The surface this binder covers is an exposed β-strand and its surrounding loops on an EGF-like domain-containing protein from leotiomyceta. The binder, a 76-residue minibinder, lays its first strand alongside the target's and pairs with it through backbone hydrogen bonds. All structures and changes in binding described here are computed predictions, unconfirmed by measurement.

Target sequence, possibly a single domain of the protein: MQLSIFTLALVAVSGTQAATHEAAACVSNRVSSPMGGTAWSVSYNWQTTYEVLADATECACNYYKARNKGSEWWNTCPDCTFDGTVCNSPEGHIGGDEMEYYCKELCGAQGSEAD

Starting binder: QGWPNPRIVEVPAKLEGPSHAPIYFPDKDGNEVSEEFDRDSKELEASIRDAAERNGLEVRIRRTDDNIFLIARPAQ

Modelled complex:
């Protein structure tokens, strides 16, 4: 019965590989807050603000561009280009988890944000 | 060289609830700037740009299916 459970786990993993991004940045001071609303009602929408750390973003963008291991679309980013503010990948190579790792662990940011 | 540490405001591309809701973003000095917007993304972008310019900011706007990102720095 080990195969049955293992097969279901593989299907679930496959379903989690969809989101990739065309732009990402390393960030600090991330704050999410409700948009509108009153003391008597709940807000319908949320906004998020953050500071882009340009040096950390360039650092992370360069690490991602230099990566040459892995077979998934988001494992490498051959078209990653830093534009002075954000890391861009016109072919949509940027994975959220990968960029977060580069930003936090290698480049000294508090996190990452992707489009 | 790029924009040293700009601020980004990220809002949903499709707003729920009332047809107008305030969006808050920092001006060049860190003070809050607000503008009420229709849920139409085109009017949203124009309103954000206008408010930012009145407050001394230079902005770039990126839109995805789910979000609008305002990238703002002090104007030169």

Each mutant makes a replacement in the incumbent, the best binder so far, and is compared with it.

## Mutant 1: I8H

Problem: Ile8, in the binder's first strand, pairs backbones with target Tyr50 and rests against Tyr50 and Val52. Would I8H bind more weakly than the incumbent, or more strongly?

Solution: More weakly, the prediction says, so Ile8 stays. No reliable pose emerges, leaving no contacts to explain the loss, though a polar ring may suit this greasy patch poorly.

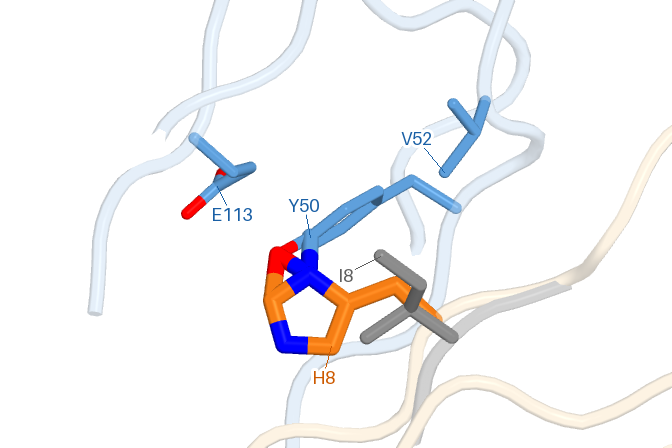
I8H beside target Tyr50, Val52 and Glu113, with the old side chain gray, the new one orange and target residues blue. The close-ups each come from a single predicted structure, whose polar contacts are dashed; a bond that most other predictions lack is treated as absent in the text.

## Mutant 2: I8L

Problem: Leucine is an isomer of the isoleucine lying against target Tyr50 and Val52. Which direction does binding move with I8L?

Solution: Upward, as computed, making this the incumbent. Leu8 keeps the backbone bond and packs against target Tyr50 and Glu113. Elsewhere, binder Tyr24 reaches target Met35 and Gly36, and binder Arg62 forms a salt bridge with target Glu22, while binder Glu10 stops packing against target Thr48. Moving the side chain's branch outward may let the whole binder settle better.

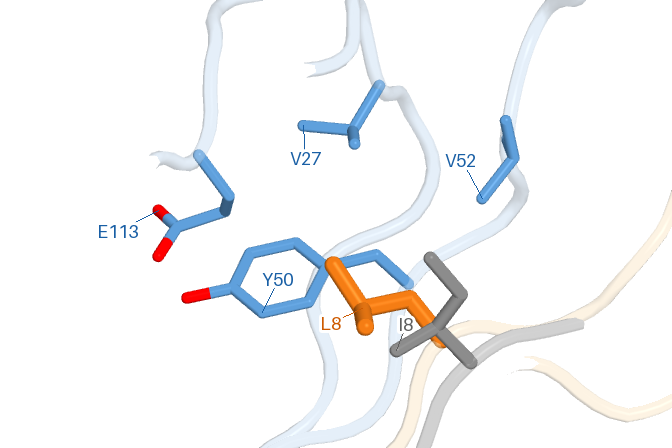
I8L with target Val27, Tyr50, Val52 and Glu113.

## Mutant 3: E32V

Problem: Glu32, in the binder's third strand, makes no lasting contact with the target. How does E32V change binding?

Solution: It leaves predicted binding about as is, and is not kept. Valine finds no steady partner either, which probably explains the indifference. Binder Tyr24 loses its contacts with target Met35 and Gly36 at no evident cost.

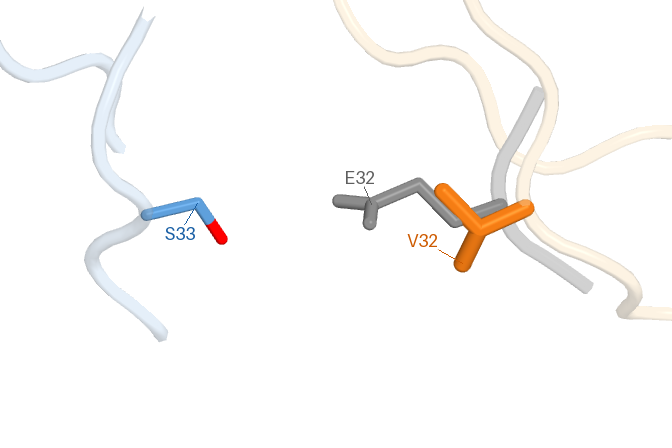
E32V with target Ser33.

## Mutant 4: R39K

Problem: Arg39, in a binder loop, only grazes target Met35. Would R39K be a stronger or a weaker candidate?

Solution: Neither; it is modelled as equivalent, and Arg39 stays. Lysine makes no persistent contact, although binder Pro18 and Pro22 now meet target Tyr44 and Met35, respectively. Another positive charge presumably offers methionine nothing new.

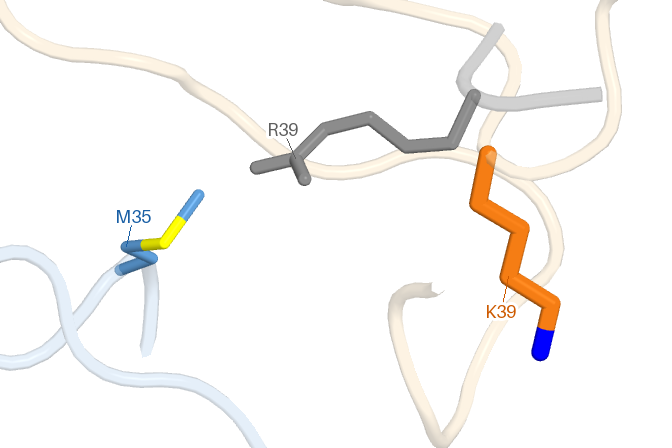
R39K with target Met35.

## Mutant 5: E10H

Problem: Binder Glu10 pairs backbones with target Thr48 and hydrogen-bonds to target Tyr50, but lies near the like charge of target Glu113. Briefly: E10H and binding?

Solution: It impairs predicted binding and is dropped. His10 keeps only the backbone bond. Binder Leu8 and Val9 gain packing, but binder Tyr24 releases target Met35 and Gly36, and binder Ile71 leaves target Thr85. These shifts may outweigh any relief from repulsion.

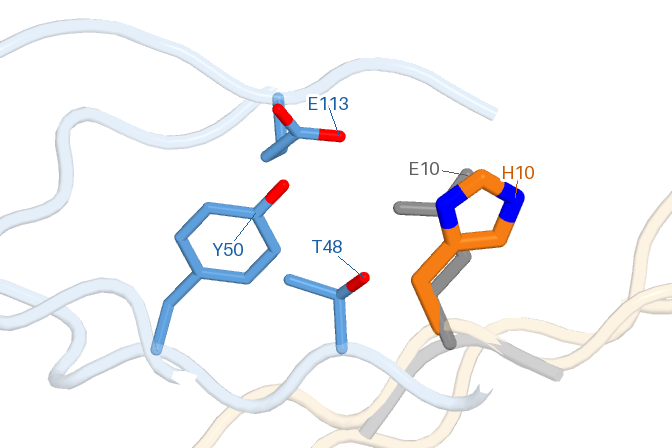
E10H with target Thr48, Tyr50 and Glu113.

## Mutant 6: V9I

Problem: Val9, in the binder's first strand, just brushes target Gln47, Thr48 and Thr49. What verdict would you give V9I?

Solution: Favourable; computed binding goes up, and the incumbent becomes I8L+V9I. Ile9 packs against target Gln47. Its extra carbon probably closes a small gap while preserving the β-branched shape that suits a strand.

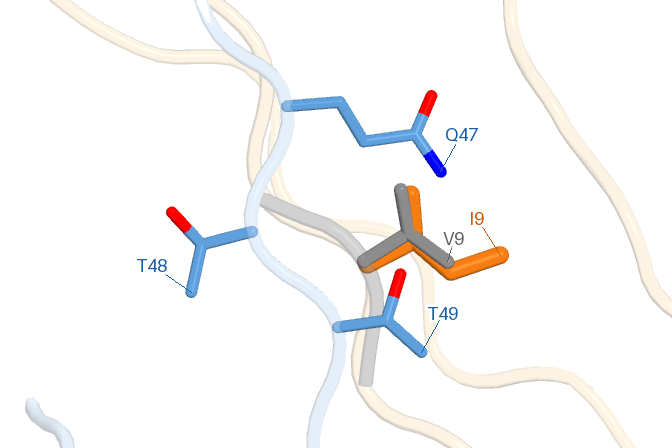
V9I with target Gln47, Thr48 and Thr49.

## Mutant 7: Y24R

Problem: Tyr24, in the binder's second strand, leans on target Gln47 and hydrogen-bonds to it through the binder backbone. Would Y24R bind more weakly or more strongly?

Solution: Probably neither; the predictions are roughly equal, and Tyr24 stays. Arginine retains the backbone bond and trades the packing for hydrogen bonds to target Ser33 and the backbone of target Pro34, apparently an even exchange.

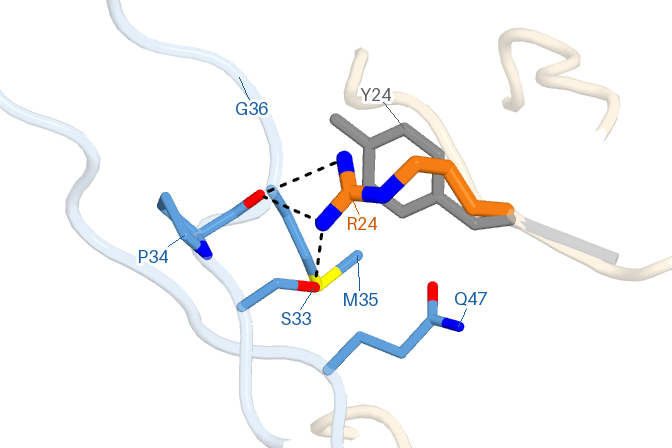
Y24R with target Ser33, Pro34, Met35, Gly36 and Gln47.

## Mutant 8: I9T

Problem: Binder Ile9 sits against target Gln47. Threonine is also β-branched, but smaller and polar. Which way does binding move with I9T?

Solution: Downward, by prediction, so Ile9 remains. Thr9 still touches Gln47 and adds a hydrogen bond to target Thr49, while binder Asn5 and Arg39 gain packing. Nonpolar bulk seems to matter more here, perhaps because a hydroxyl must give up water to make its bond.

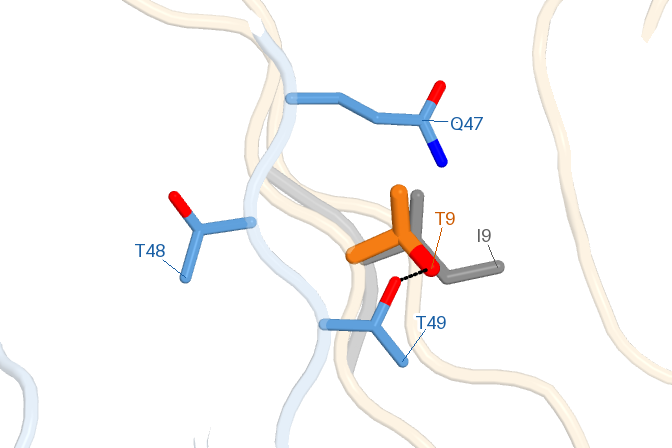
I9T with target Gln47, Thr48 and Thr49.

## Mutant 9: E10L

Problem: Binder Glu10 pairs backbones with target Thr48, its charge still near target Glu113. What does E10L do?

Solution: It leaves modelled binding much as it was, and is set aside. Leu10 preserves the pairing, and binder Phe69 picks up target Ala114. Since neither leucine nor histidine helps, the repulsion is probably a minor burden.

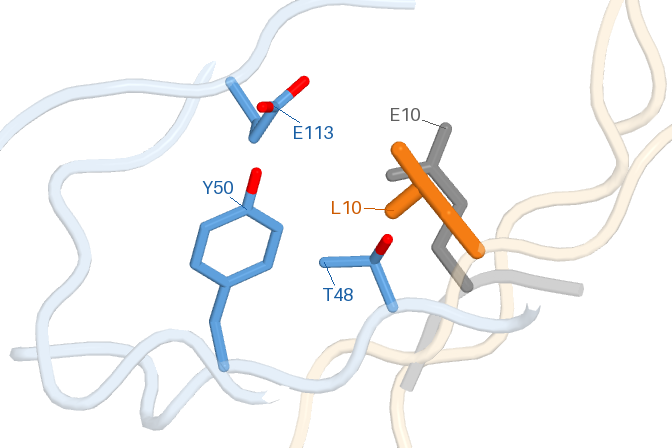
E10L with target Thr48, Tyr50 and Glu113.

## Mutant 10: E16D

Problem: Glu16, in a binder loop, uses its backbone to hydrogen-bond with target Asn45. Would E16D make a stronger or a weaker candidate?

Solution: Neither, the prediction suggests, so Glu16 stays. Asp16 makes the same bond, and binder Pro6 adds packing against target Val52. A backbone contact plausibly cares little about side-chain length.

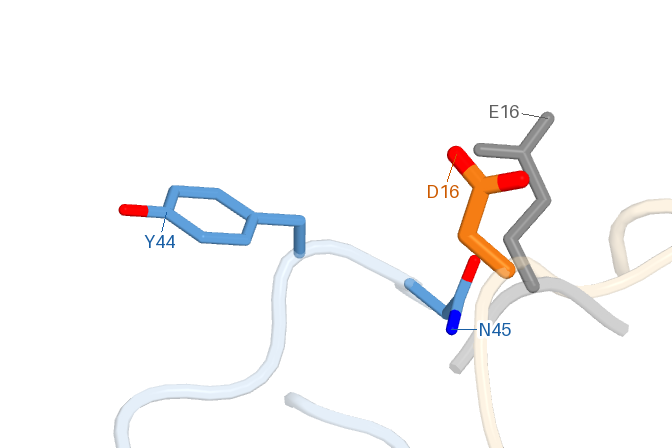
E16D with target Tyr44 and Asn45.

## Mutant 11: R62N

Problem: Arg62, in the binder's fourth strand, lies against target Asp115 and forms a salt bridge with it. Briefly: R62N and binding?

Solution: It impairs computed binding, and the incumbent stands. Asn62 hydrogen-bonds to Asp115, but the salt bridge and packing are gone. A short, neutral amide is probably a poorer partner for this acidic spot.

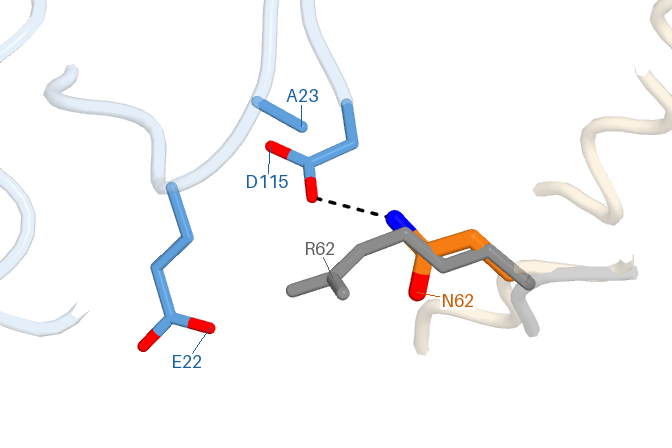
R62N with target Glu22, Ala23 and Asp115.

## Mutant 12: P6A

Problem: Pro6, just before the binder's first strand, shares a backbone hydrogen bond with target Val52. What is your verdict on P6A?

Solution: Unfavourable; predicted binding goes down, and Pro6 stays. Alanine keeps the bond, but binder Ile71 loses touch with target Thr85. The local contacts do not explain the loss; proline's rigidity may help position the strand.

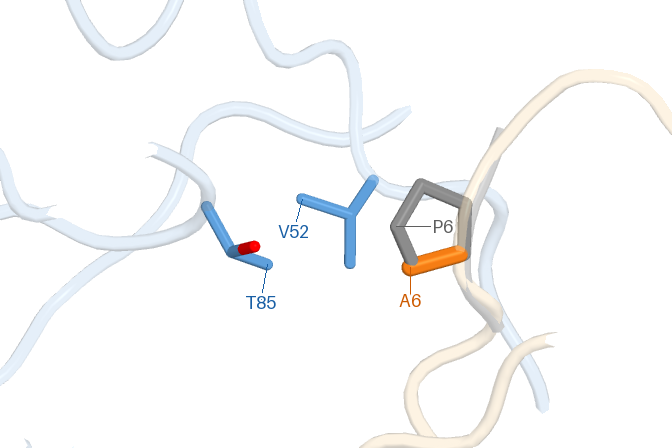
P6A with target Val52 and Thr85, the old binder laid onto the new pose.

## Mutant 13: P18G

Problem: Pro18, in a binder loop, rests on target Tyr44. Would P18G bind more weakly than the incumbent, or more strongly?

Solution: Probably neither; they are computed to be roughly equal, and Pro18 is retained. Glycine has no stable contact with the target, suggesting that this touch on Tyr44 contributes little.

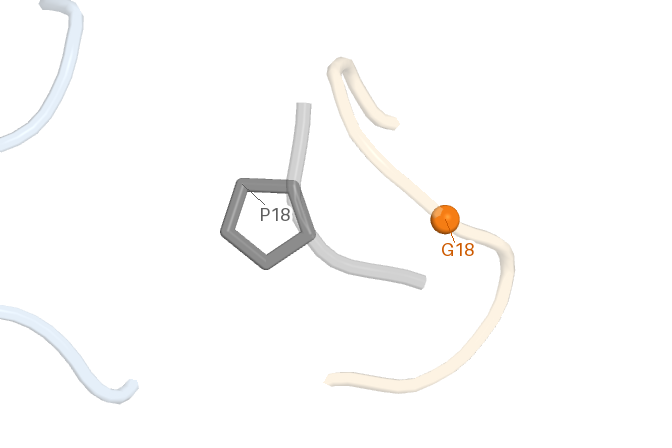
P18G, with the old binder laid onto the new pose and no target residue near enough to draw.

## Mutant 14: L8Y

Problem: Binder Leu8 pairs backbones with target Tyr50 and nestles against Tyr50 and Glu113. Which direction does binding move with L8Y?

Solution: Steeply downward in the prediction, so Leu8 stays. Tyr8 keeps those contacts and hydrogen-bonds to the backbone of target Ala114. Binder Pro6 and Ile9 gain packing, but binder Thr64 and Ile71 part from target Asp115 and Thr85, respectively. The large ring may wedge that side of the interface apart.

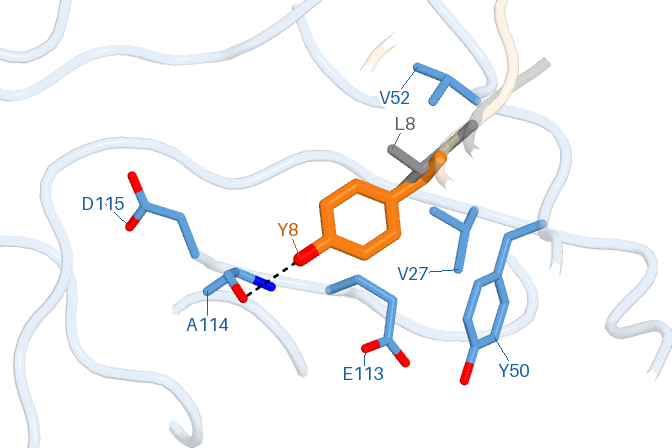
L8Y with target Val27, Tyr50, Val52, Glu113, Ala114 and Asp115.

## Mutant 15: L15M

Problem: Leu15, in a binder loop, lies against target Asn45. How does L15M change binding?

Solution: It leaves expected binding essentially as is, and is not carried forward. Met15 touches the same residue, so either of these similarly sized nonpolar side chains seems adequate.

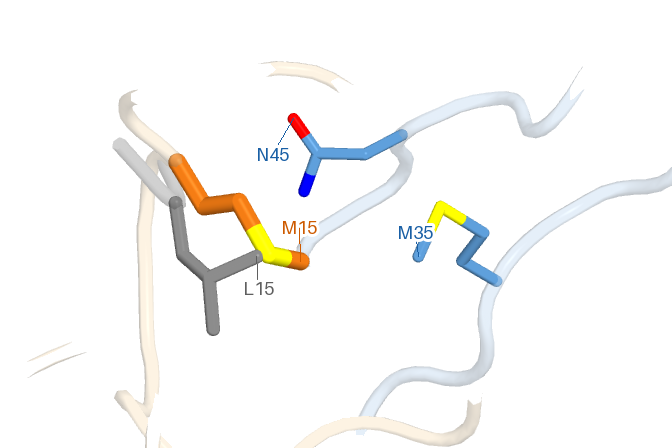
L15M with target Met35 and Asn45.

## Mutant 16: L8Q

Problem: Binder Leu8 packs against target Tyr50 and Glu113 alongside its backbone bond. Would L8Q be a stronger or a weaker candidate?

Solution: Weaker, as modelled, and the incumbent holds. Gln8 keeps the Tyr50 contacts and adds a hydrogen bond there, but leaves Glu113. Binder Glu10 also engages Tyr50, while binder Arg7 slips off target Thr49. Taken with histidine and tyrosine, this suggests a preference for medium-sized hydrocarbon, ideally shaped like leucine.

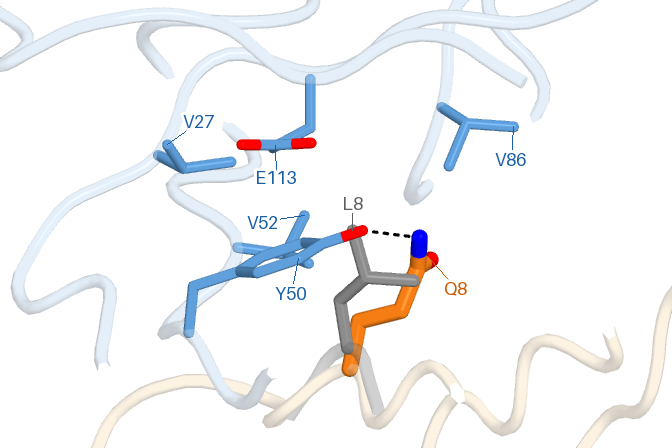
L8Q with target Val27, Tyr50, Val52, Val86 and Glu113.

## Mutant 17: R39F

Problem: Binder Arg39 makes only glancing contact with target Met35. Briefly: R39F and binding?

Solution: It greatly improves predicted binding and joins the incumbent. Phe39 packs against Met35. An aromatic face suits methionine's nonpolar, polarizable side chain, and probably covers it in a way that charged arginine and lysine do not.

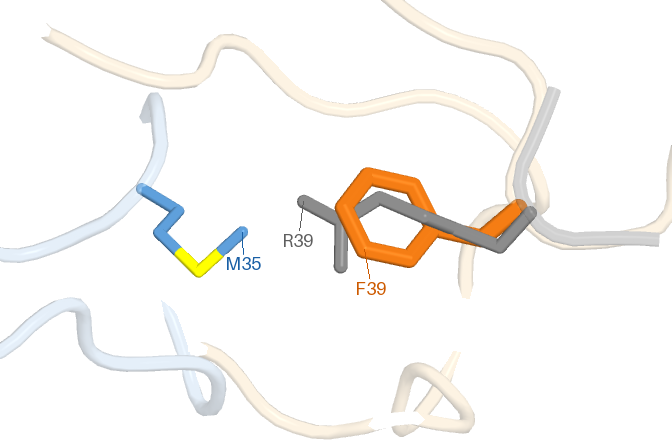
R39F with target Met35.

## Mutant 18: Y24K

Problem: Binder Tyr24 now hydrogen-bonds to the backbones of target Pro34 and Gly36, besides its packing and backbone bond with target Gln47. What verdict would you give Y24K?

Solution: Neutral; computed binding is about flat, and Tyr24 stays. Lysine retains only the backbone bond to Gln47. Tyrosine, arginine and lysine all make that bond, so it may matter more than their side chains.

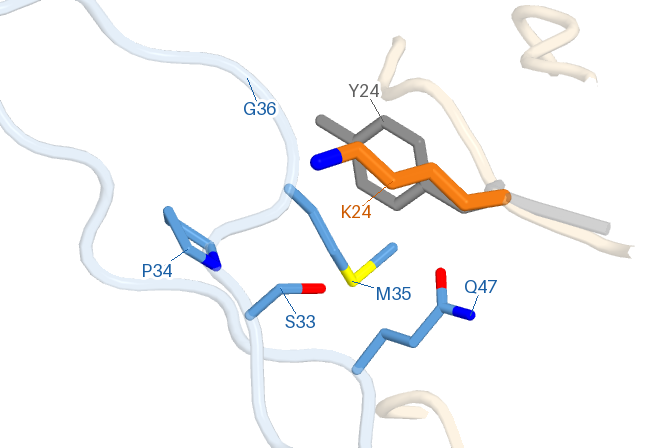
Y24K with target Ser33, Pro34, Met35, Gly36 and Gln47.

## Mutant 19: R62K

Problem: Binder Arg62 now forms salt bridges with target Glu22 and Asp115, and packs against the latter. Would R62K bind more weakly or more strongly?

Solution: Probably neither; predicted binding is roughly equal, and Arg62 remains. Lysine reproduces all these contacts. Given the loss with asparagine, a positive charge on a long side chain appears to be what counts.

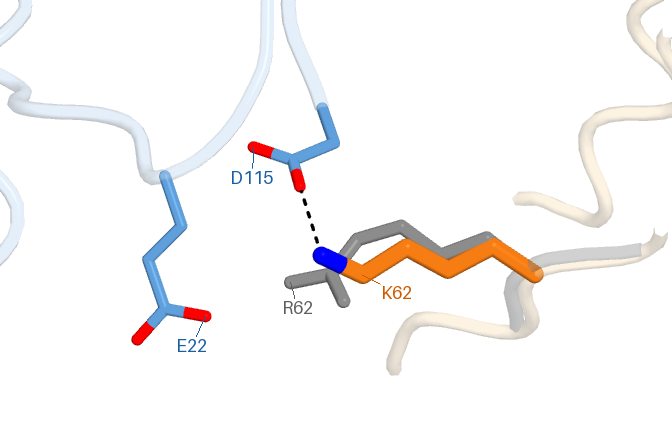
R62K with target Glu22 and Asp115.

## What this target wants

The best design overall is I8L+V9I+R39F, predicted to bind far better than the start, with a confidently modelled interface.

Final binder: QGWPNPRLIEVPAKLEGPSHAPIYFPDKDGNEVSEEFDFDSKELEASIRDAAERNGLEVRIRRTDDNIFLIARPAQ

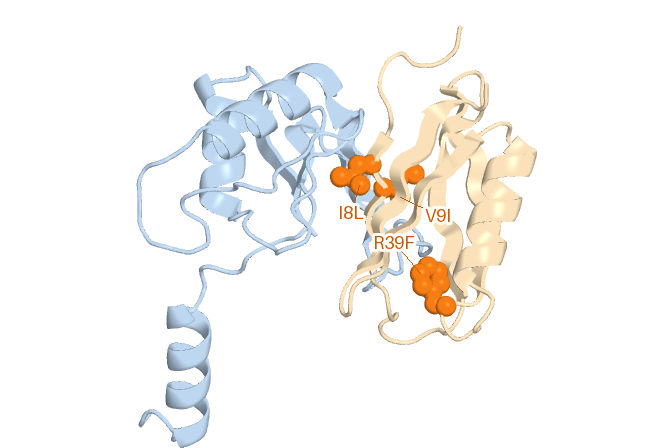
The whole final complex, with the target pale blue, the binder pale orange and side chains that differ from the start as orange spheres.

The predictions favor a binder whose positions 6, 8 and 10 pair backbones with target Val52, Tyr50 and Thr48. Along that stretch they prefer proline to alanine at 6, leucine at 8 against target Tyr50 and Glu113, and isoleucine at 9 against target Gln47. Beyond it, they favor phenylalanine at 39 against target Met35, the largest single gain, and arginine or lysine at 62 facing target Glu22 and Asp115. Binder positions 15, 16, 18, 24 and 32 tolerate the replacements tried.

They disfavor polar side chains or bulky rings at 8, threonine at 9, histidine at 10 and a short, neutral residue at 62. An added hydrogen bond is a poor guide on this surface: binder Tyr8, Gln8 and Thr9 each gain one, yet each is predicted to bind more weakly than the hydrocarbon side chain it replaces.